# Mutating a nanobody against a 2Fe-2S ferredoxin-type domain-containing protein

The surface covered by this nanobody (VHH) was a run of short helices, loops and a strand on a 2Fe-2S ferredoxin-type domain-containing protein. It was largely polar, with several glutamates set among lysines, glutamines and nonpolar residues.

Target sequence: MPKVVILKDGLRHEGEVRPNTNLVVRAGIKQFPFPHLRYSCGMGKCATCTCKVHQGAEHLAEPNWKEKKQLGERLEQGYRLACQLWINHDIEISQDDATAS

Starting nanobody: QVQLVESGGGLVQAGGSLRLSCAASGRSSSPYSMAWFRQAPGKEREFVAAVRRSGNTEYADSVKGRFTISRDNAKNTVFLQMNSLKPEDTAVYYCAASLYYIREYREEKYDYWGQGTQVTVSS

Predicted structure:
């Protein structure tokens, strides 16, 4: 089972998920990574679920048009929208960006 | 960190062929894009060809139909098959890689570079 690591606010949150898991959907039903994962719309229409992928990016699908629209050049810095990711391999992400904006 | 090592350069007569290889090593995973650039004496480094992890390719107009880029994702190795070589193809050929998505195949978008391999095409 893929291991998922979320680095947020100086803390490390770990869990395992089934292959082909969307982390935002899983958080929406109150399972790991709930409550640690930041998200809002869940549909790629906002950037609230933005995360930086530190390990495992090579296993993710190419950025889709929603991610290109919301993230632009941040995609080149390893940022993705968590709501647009389907997890099949180990991954480590962070959401240390300020949420006050 | 990613280290890139080119091989396969050399001297060849016009009309000949060479195959360049570039192996990516280190603790990092398969790069999103691997590419070849070249630099002739007194000129700026120019794009030659790129391939994405997906297999999608792009070529400079000057090499289309003569050069073929390919990639072995399992070995993190990129190849450049150069056919119908011309004297103007003489340059140092550099392998480059980007770990993350890049929209454009510009030199500044690639974070990792090899040390280069000389290709010399005689008349």
């Amino acid at each position: 089972m893929p291991k998922v690591v979320i680095l947020k606010d100086g803390l490390r949150h770990e869990g395992e998920v089934r292959p082909n898991t969307n982390l935002v959907v899983r958080a929406g039903i109150k399972q790991f990574p709930f409550p640690h994962l930041r998200y809002s719309c869940g549909m790629g229409k906002c950037a609230t679920c933005t995360c930086k992928v530190h390990q495992g990016a090579e296993h993710l699908a190419e950025p889709n048009w929603k991610e290109k629209k919301q993230l632009g050049e941040r995609l080149e810095q390893g940022y993705r929208l968590a709501c647009q990711l389907w997890i099949n391999h180990d991954i480590e992400i962070s959401q240390d960006d300020a949420t006050a904006s | 960190q990613v280290q890139l090592v080119e091989s396969g350069g050399g001297l060849v007569q016009a009309g000949g062929s060479l195959r360049l290889s570039c192996a990516a090593s280190g603790r990092s995973s398969s790069p999103y894009s691997m590419a070849w650039f070249r630099q002739a004496p007194g000129k700026e480094r120019e794009f030659v060809a790129a391939v994405r992890r997906s297999g999608n390719t792009e070529y400079a107009d000057s090499v289309k139909g003569r050069f073929t880029i390919s990639r072995d994702n399992a070995k993190n190795t990129v190849f450049l098959q150069m056919n119908s070589l011309k004297p103007e193809d003489t340059a140092v050929y550099y392998c480059a890689a980007s770990l993350y998505y890049i929209r454009e195949y510009r030199e500044e978008k690639y974070d990792y570079w090899g040390q280069g391999t000389q290709v010399t095409v005689s008349s």

All structures and binding effects were computed, and none was measured. Numbering is sequential along each chain and follows no antibody scheme.

At the start, binder S30 (CDR1) and R53 (CDR2) lay against target E58. Binder Y32 touched target E62, which formed a salt bridge with binder R52. In CDR3, Y100 and Y101 covered neighbouring surface, while R103 and K109 engaged target E76. Every mutation was made in the binder, starting from the baseline, meaning the best design up to that point.

## 1. R53→L

When it came to R53→L, predicted binding got worse. The CDR2 arginine had rested against target E58, and with leucine the binder could not be placed reliably. A shorter, wholly nonpolar side chain may have been a poor partner for that glutamate. The baseline was unchanged.

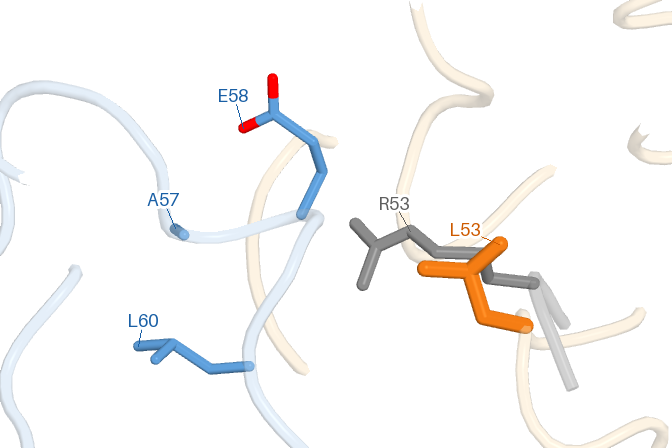
R53→L beside target A57, E58 and L60, with the old side chain gray, the new one orange and target residues blue. Here and below, any dashes link polar atoms that lie close in one sampled model; a bond that most other predictions lack is treated as absent in the text.

## 2. Y32→L

With Y32→L in place, the modelled binder plausibly bound the target better. Leucine kept this CDR1 position in contact with target E62. Elsewhere, binder S28 gained a hydrogen bond to target E58, and binder R52 settled against target E62. The smaller side chain may have let the neighbouring loops fit more closely. This mutant became the baseline.

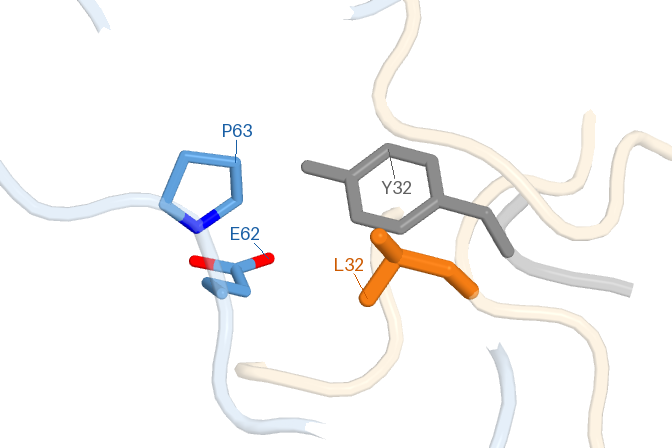
Y32→L with target E62 and P63.

## 3. I102→S

Predicted binding strength for I102→S seemed far lower than for the baseline. The CDR3 isoleucine had leaned on target E76, and the serine mutant had no dependable binding geometry. Serine probably offered too little nonpolar surface to cover the carbon stem of that glutamate. Isoleucine was kept.

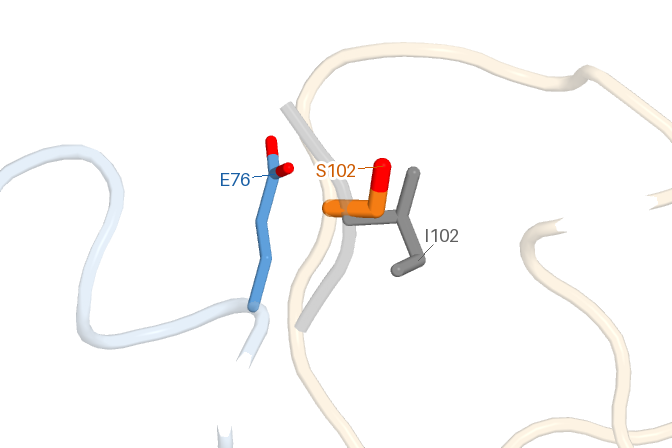
I102→S next to target E76.

## 4. Y100→F

With Y100→F, the binder appeared in the prediction to bind about as tightly. Removing the hydroxyl cost a hydrogen bond to the backbone of target V53, but the CDR3 ring still covered target A57, E76, Q77 and G78. Binder R27 replaced binder S28 against target E58, and binder R52 lost its salt bridge to target E62. The even outcome suggested that the ring mattered more than its hydroxyl. The baseline retained tyrosine.

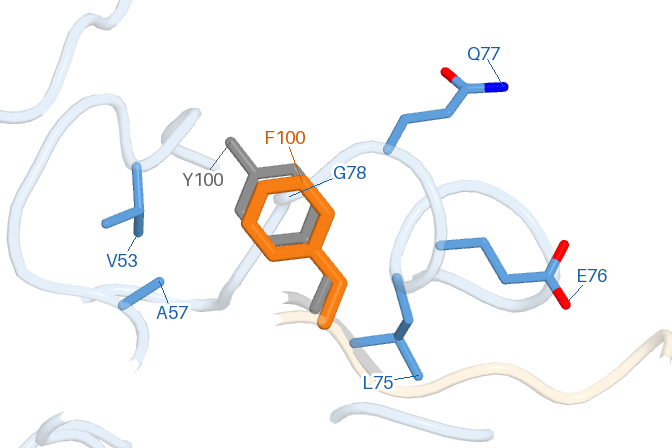
Y100→F among target V53, A57, E76, Q77 and G78.

## 5. K109→R

In the K109→R mutant, computed recognition of the target was poorer than in the baseline. The CDR3 lysine had lain along target E76 and formed a salt bridge with it. Arginine preserved the charge but gave no trustworthy complex, so its broader, flat tip may have fitted this spot less well. Lysine stayed.

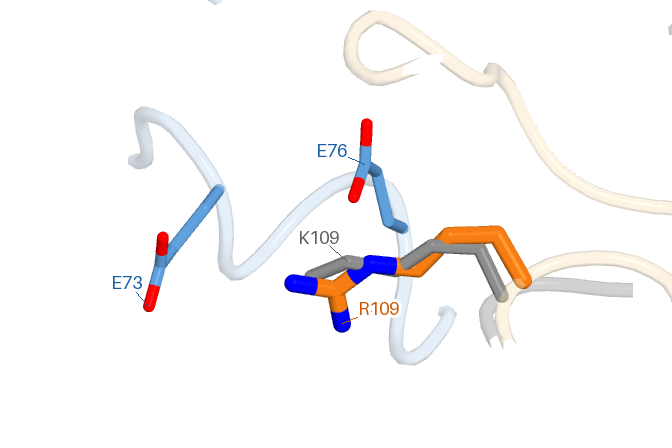
K109→R near target E73 and E76.

## 6. R103→Y

R103→Y probably left the binder binding more tightly, according to the prediction. The CDR3 arginine had touched target G72, E73 and E76. Tyrosine kept the main-chain hydrogen bond to target E76, but lay against target K68 and hydrogen-bonded to target E62. A neutral ring may have suited the vicinity of that lysine better than another positive charge.

The whole binder also shifted. Its L32 moved from target E62 to E58, its N56 gained a hydrogen bond to target E62, and its S28 let go of target E58. This mutant became the baseline.

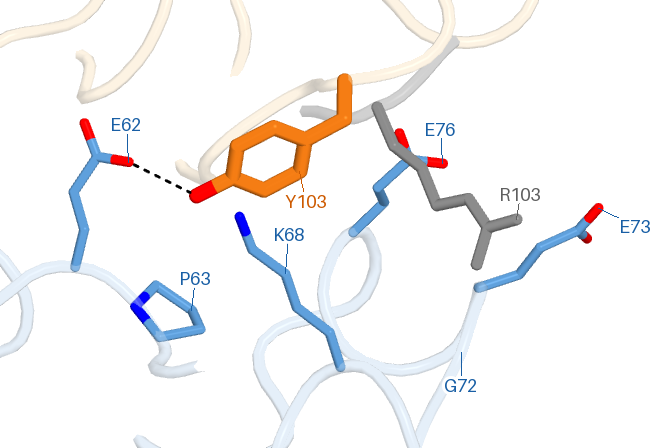
R103→Y with target E62, K68, G72, E73 and E76.

## 7. S29→A/S54→A/K109→R

For S29→A/S54→A/K109→R, predicted binding got much worse, and no reliable complex emerged. Binder S29 had touched target E58, binder S54 had hydrogen-bonded to target E62, and binder K109 had paired with target E76. K109→R had already been unfavorable alone. Removing the serine hydroxyls may have added to the damage, but their share was not isolated. None was kept.

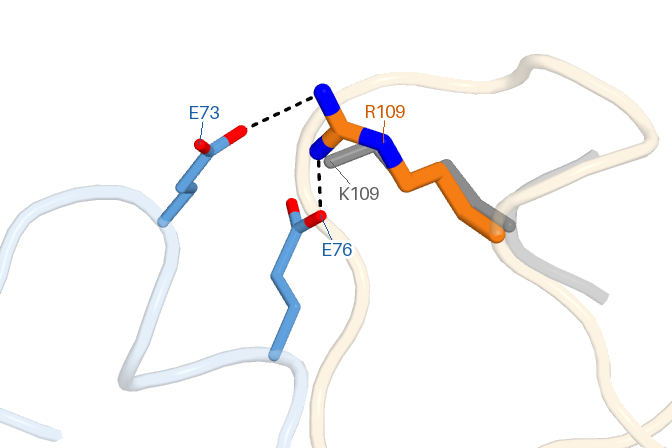
K109→R beside target E73 and E76.

## 8. Y101→M

With Y101→M in place, the binder was expected to bind far worse. The CDR3 tyrosine had rested on target E62 and P63, and the methionine mutant found no convincing placement. Aromatic rings stack well on proline, and a flexible chain probably could not replace that flat face. The baseline stood.

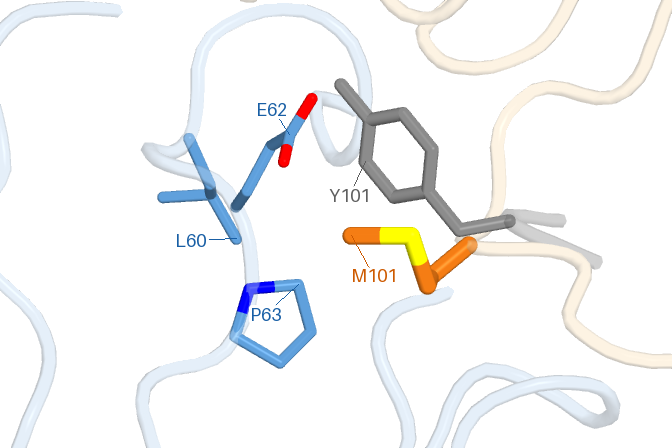
Y101→M with target L60, E62 and P63.

## 9. L32→F/I102→K/E104→H

Computed binding strength for L32→F/I102→K/E104→H seemed far lower than for the baseline, and the binder's position became uncertain. Binder L32 had touched target A57 and E58, and binder I102 had touched target E76. Binder E104 had made a main-chain hydrogen bond to target E76 while sitting near the like charges of target E73 and E76. Any relief of that repulsion was apparently outweighed, perhaps by the loss of isoleucine, though the mutations could not be separated. All were dropped.

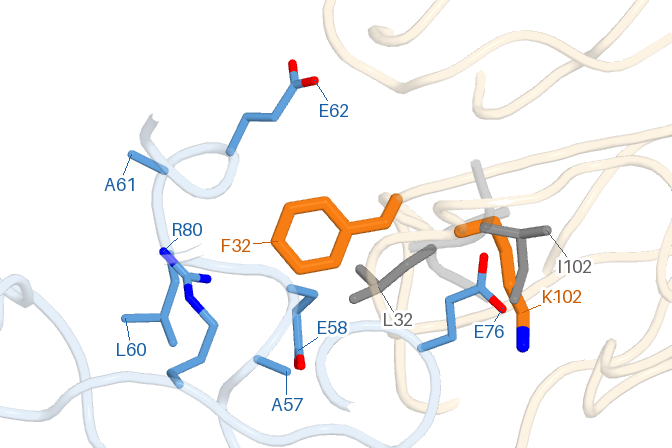
L32→F and I102→K with target residues including A57, E58, E62 and E76.

## 10. R53→Y/Y101→W

With R53→Y/Y101→W, the modelled binder appeared to bind more tightly. Both positions kept their partners, with binder Y53 against target E58 and binder W101 against target E62 and P63. Binder Y103 also came to rest on target E62. Broader aromatic surfaces may have covered the same patches more fully, but neither mutation could be credited alone. Both entered the baseline.

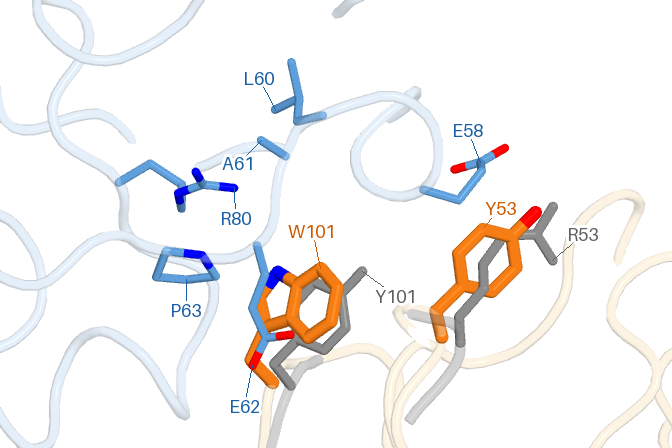
R53→Y and Y101→W with target residues including E58, E62 and P63.

## 11. W101→Y/Y103→R/Y110→F

In the W101→Y/Y103→R/Y110→F mutant, predicted recognition was poorer than in the baseline. Binder Y101 touched target P63 and L75, and binder R103 touched target G72 and E76, so both positions gave up target E62. Position 103 also left target K68, and binder I102 lost target E76. Binder position 110 had no steady target contact either way, which pointed to the reversions as the likelier cause. The mutant was discarded.

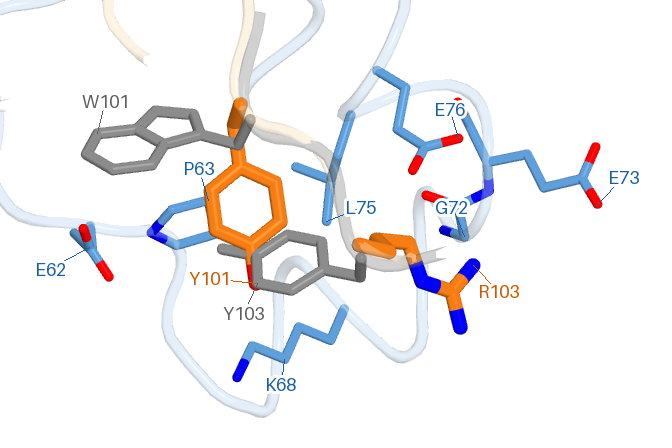
W101→Y and Y103→R among target E62, P63, K68, G72, L75 and E76.

## 12. L32→Y/I102→L

As modelled, L32→Y/I102→L probably left the binder binding less tightly. Binder Y32 kept target E58 and added contact with target A57 and a hydrogen bond to the backbone of target L60. Binder L102 still touched target E76. Binder Y53, Y100 and W101 gained contacts too, but binder Y103 lost its hold on target E62. The added contacts thus did not yield a better design, and neither mutation was carried forward from this mutant.

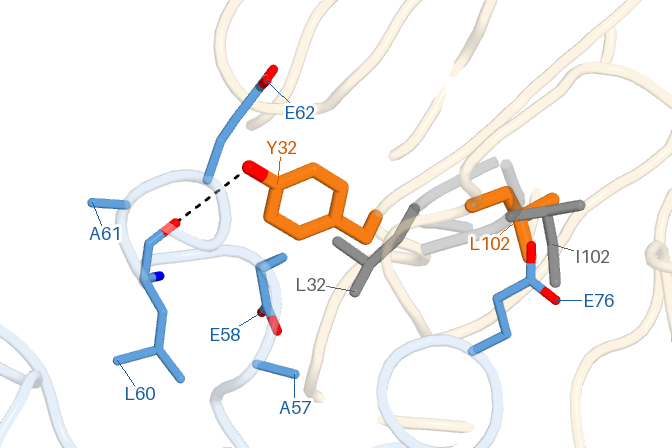
L32→Y and I102→L with target A57, E58, L60, E62 and E76.

## 13. R52→F/W101→I

When it came to R52→F/W101→I, computed binding got much worse, leaving no credible arrangement of the complex. Phenylalanine could not reproduce the salt bridge from binder R52 to target E62, and isoleucine lacked the ring that had covered target E62 and P63. Either loss, or both, could have been responsible. The baseline was retained.

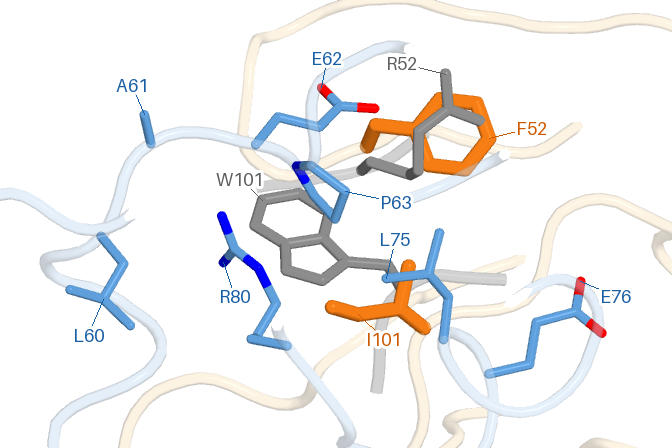
R52→F and W101→I, overlaid on the earlier design's pose, with target residues including E62, P63 and L75.

## 14. I102→L

With I102→L alone, the modelled binder plausibly bound worse. Leucine still touched target E76, but binder K109 no longer lay snugly against that residue. Since the isomers share size and nonpolar character, isoleucine's branching near the backbone probably mattered. This mutation might also have accounted for the decline in mutant 12. It was not adopted.

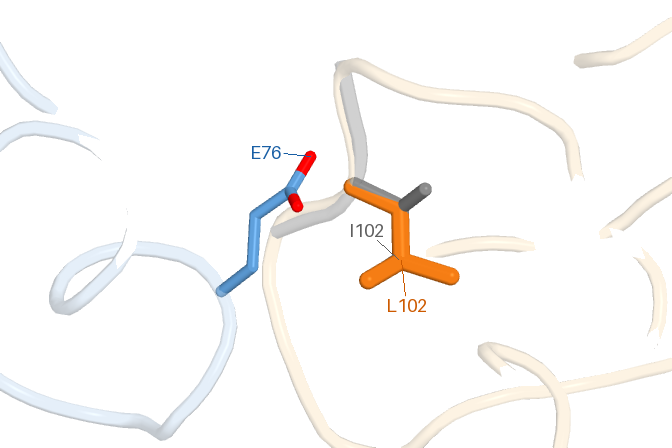
I102→L beside target E76.

## 15. N56→Y/I102→V/Y103→N

Predicted binding strength for N56→Y/I102→V/Y103→N seemed lower than for the baseline. Binder Y56 only grazed target E62, where asparagine had made a hydrogen bond, and the shorter V102 scarcely reached target E76. Binder N103 kept the main-chain bond to target E76 but lost the tyrosine's contacts with target E62 and K68. Binder W101 gained a hydrogen bond to target E62 and contact with target L75 and E76, apparently without compensating. The baseline stayed.

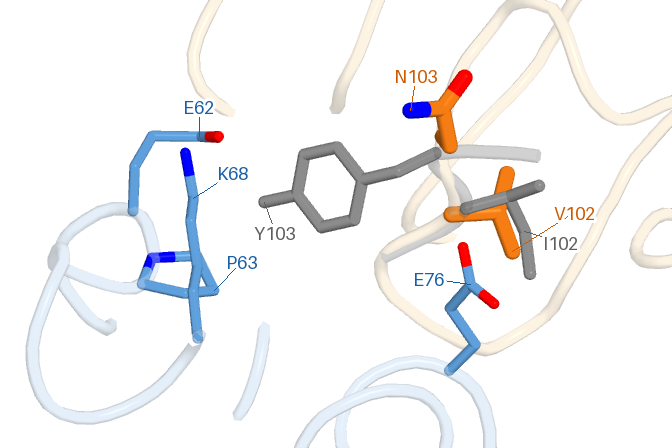
I102→V and Y103→N with target E62, P63, K68 and E76.

## 16. R52→F/S54→H/Y100→I

With R52→F/S54→H/Y100→I, the binder appeared in the prediction to bind far less tightly and could not be positioned with confidence. The mutations replaced CDR2 residues that had given target E62 a salt bridge and a hydrogen bond, along with the ring over target E76, Q77 and G78. Disturbing both regions probably removed too much support, although the individual costs were unknown. None was kept.

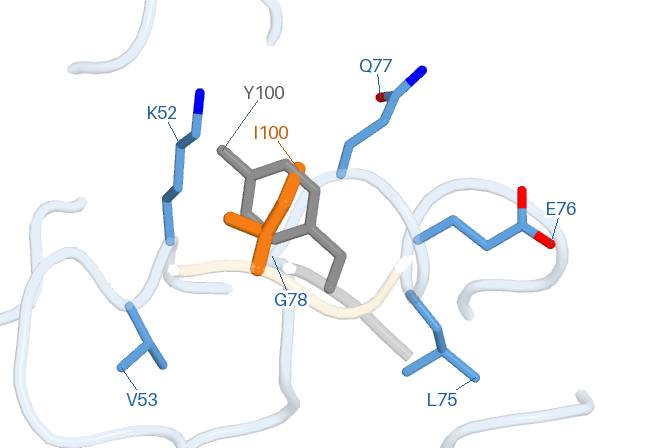
Y100→I among target V53, E76, Q77 and G78.

## 17. I102→D

In the I102→D mutant, computed recognition was far poorer than in the baseline, with no reliable binding geometry. Aspartate put a negative charge where isoleucine had touched target E76, probably adding repulsion to the loss of nonpolar contact. Isoleucine remained.

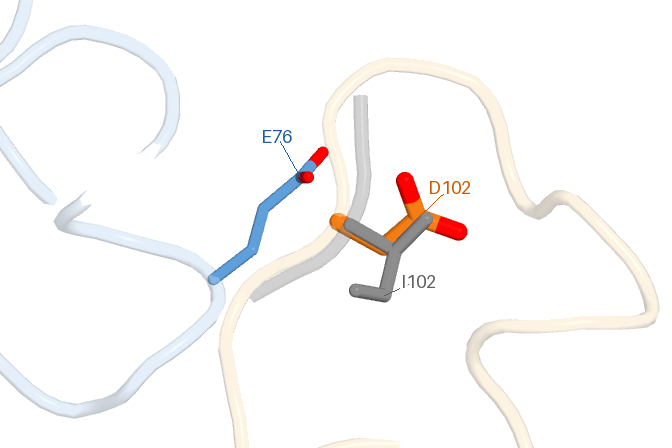
I102→D next to target E76.

## 18. L32→Y/Y110→F/D111→K

By prediction, L32→Y/Y110→F/D111→K probably left the binder binding more tightly. Binder Y32 kept target E58, reached target A57 and hydrogen-bonded to the backbone of target L60 and E62. More of CDR1 engaged, as R27, S29 and S30 formed hydrogen bonds with target H54, Q55 and E58, respectively. Binder S54 and Y103 lost their hydrogen bonds to target E62.

Binder positions 110 and 111 had no steady target contact before or after. They may have reshaped CDR3, and D111→K may have made the binder's overall charge better suited to this acidic surface, but no mutation was isolated. All three entered the baseline.

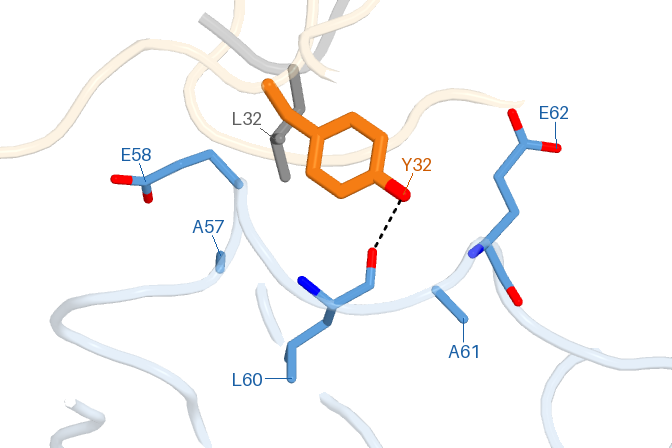
L32→Y with target A57, E58, L60, A61 and E62.

## 19. I102→R

For I102→R, predicted binding got much worse, and no dependable complex was obtained. Although arginine was opposite in charge to target E76, it apparently could not replace isoleucine's compact, nonpolar fit against that residue. The baseline was unchanged.

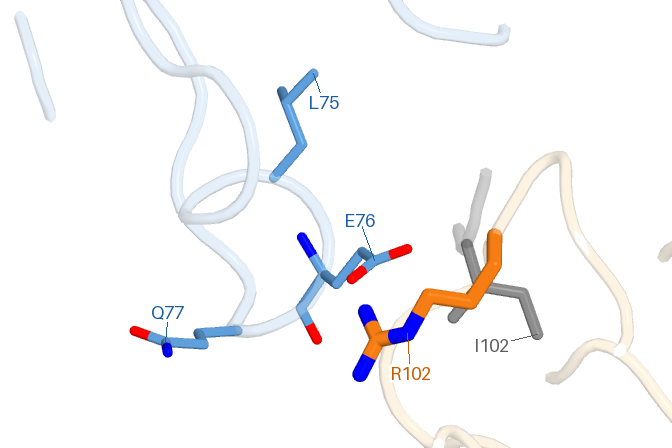
I102→R, overlaid on the earlier design's pose, with target L75, E76 and Q77.

## The best design and what the target favored

Mutant 18 was the best overall, with a confidently modelled interface and far better predicted binding than the start. It carried R53→Y/Y101→W/R103→Y/Y110→F/D111→K, with position 32 back at tyrosine.

Final nanobody: QVQLVESGGGLVQAGGSLRLSCAASGRSSSPYSMAWFRQAPGKEREFVAAVRYSGNTEYADSVKGRFTISRDNAKNTVFLQMNSLKPEDTAVYYCAASLYWIYEYREEKFKYWGQGTQVTVSS

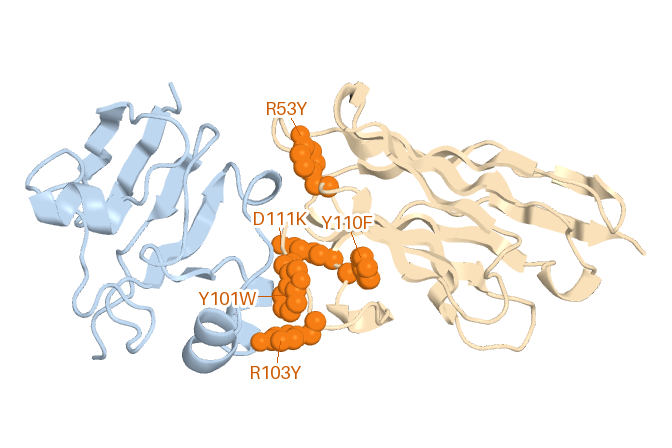
The final complex, with the target pale blue, the binder pale orange and side chains that differ from the start as orange spheres.

The predictions favored aromatic coverage of this charged surface. In CDR3, that meant tyrosine or phenylalanine at 100 over target E76 to G78, a ring at 101 on target P63 (tryptophan in the best design), and tyrosine at 103 beside target K68. Target E76 was best served by binder I102 and K109.

In the best design, binder R52 and N56 supplied polar partners for target E62, while binder Y53 and Y32 lay against target E58. The preference at binder position 32 seemed to depend on context, with leucine favored in the starting design and tyrosine present in the best combination.

The predictions argued against nonaromatic residues at binder position 101, leucine at 53, and combinations that stripped polar CDR2 partners from target E62. They also disfavored every replacement tried for binder I102, especially polar or charged ones. Around target E76, even the conservative I102→L and K109→R lowered predicted binding, suggesting that shape mattered there as well as charge.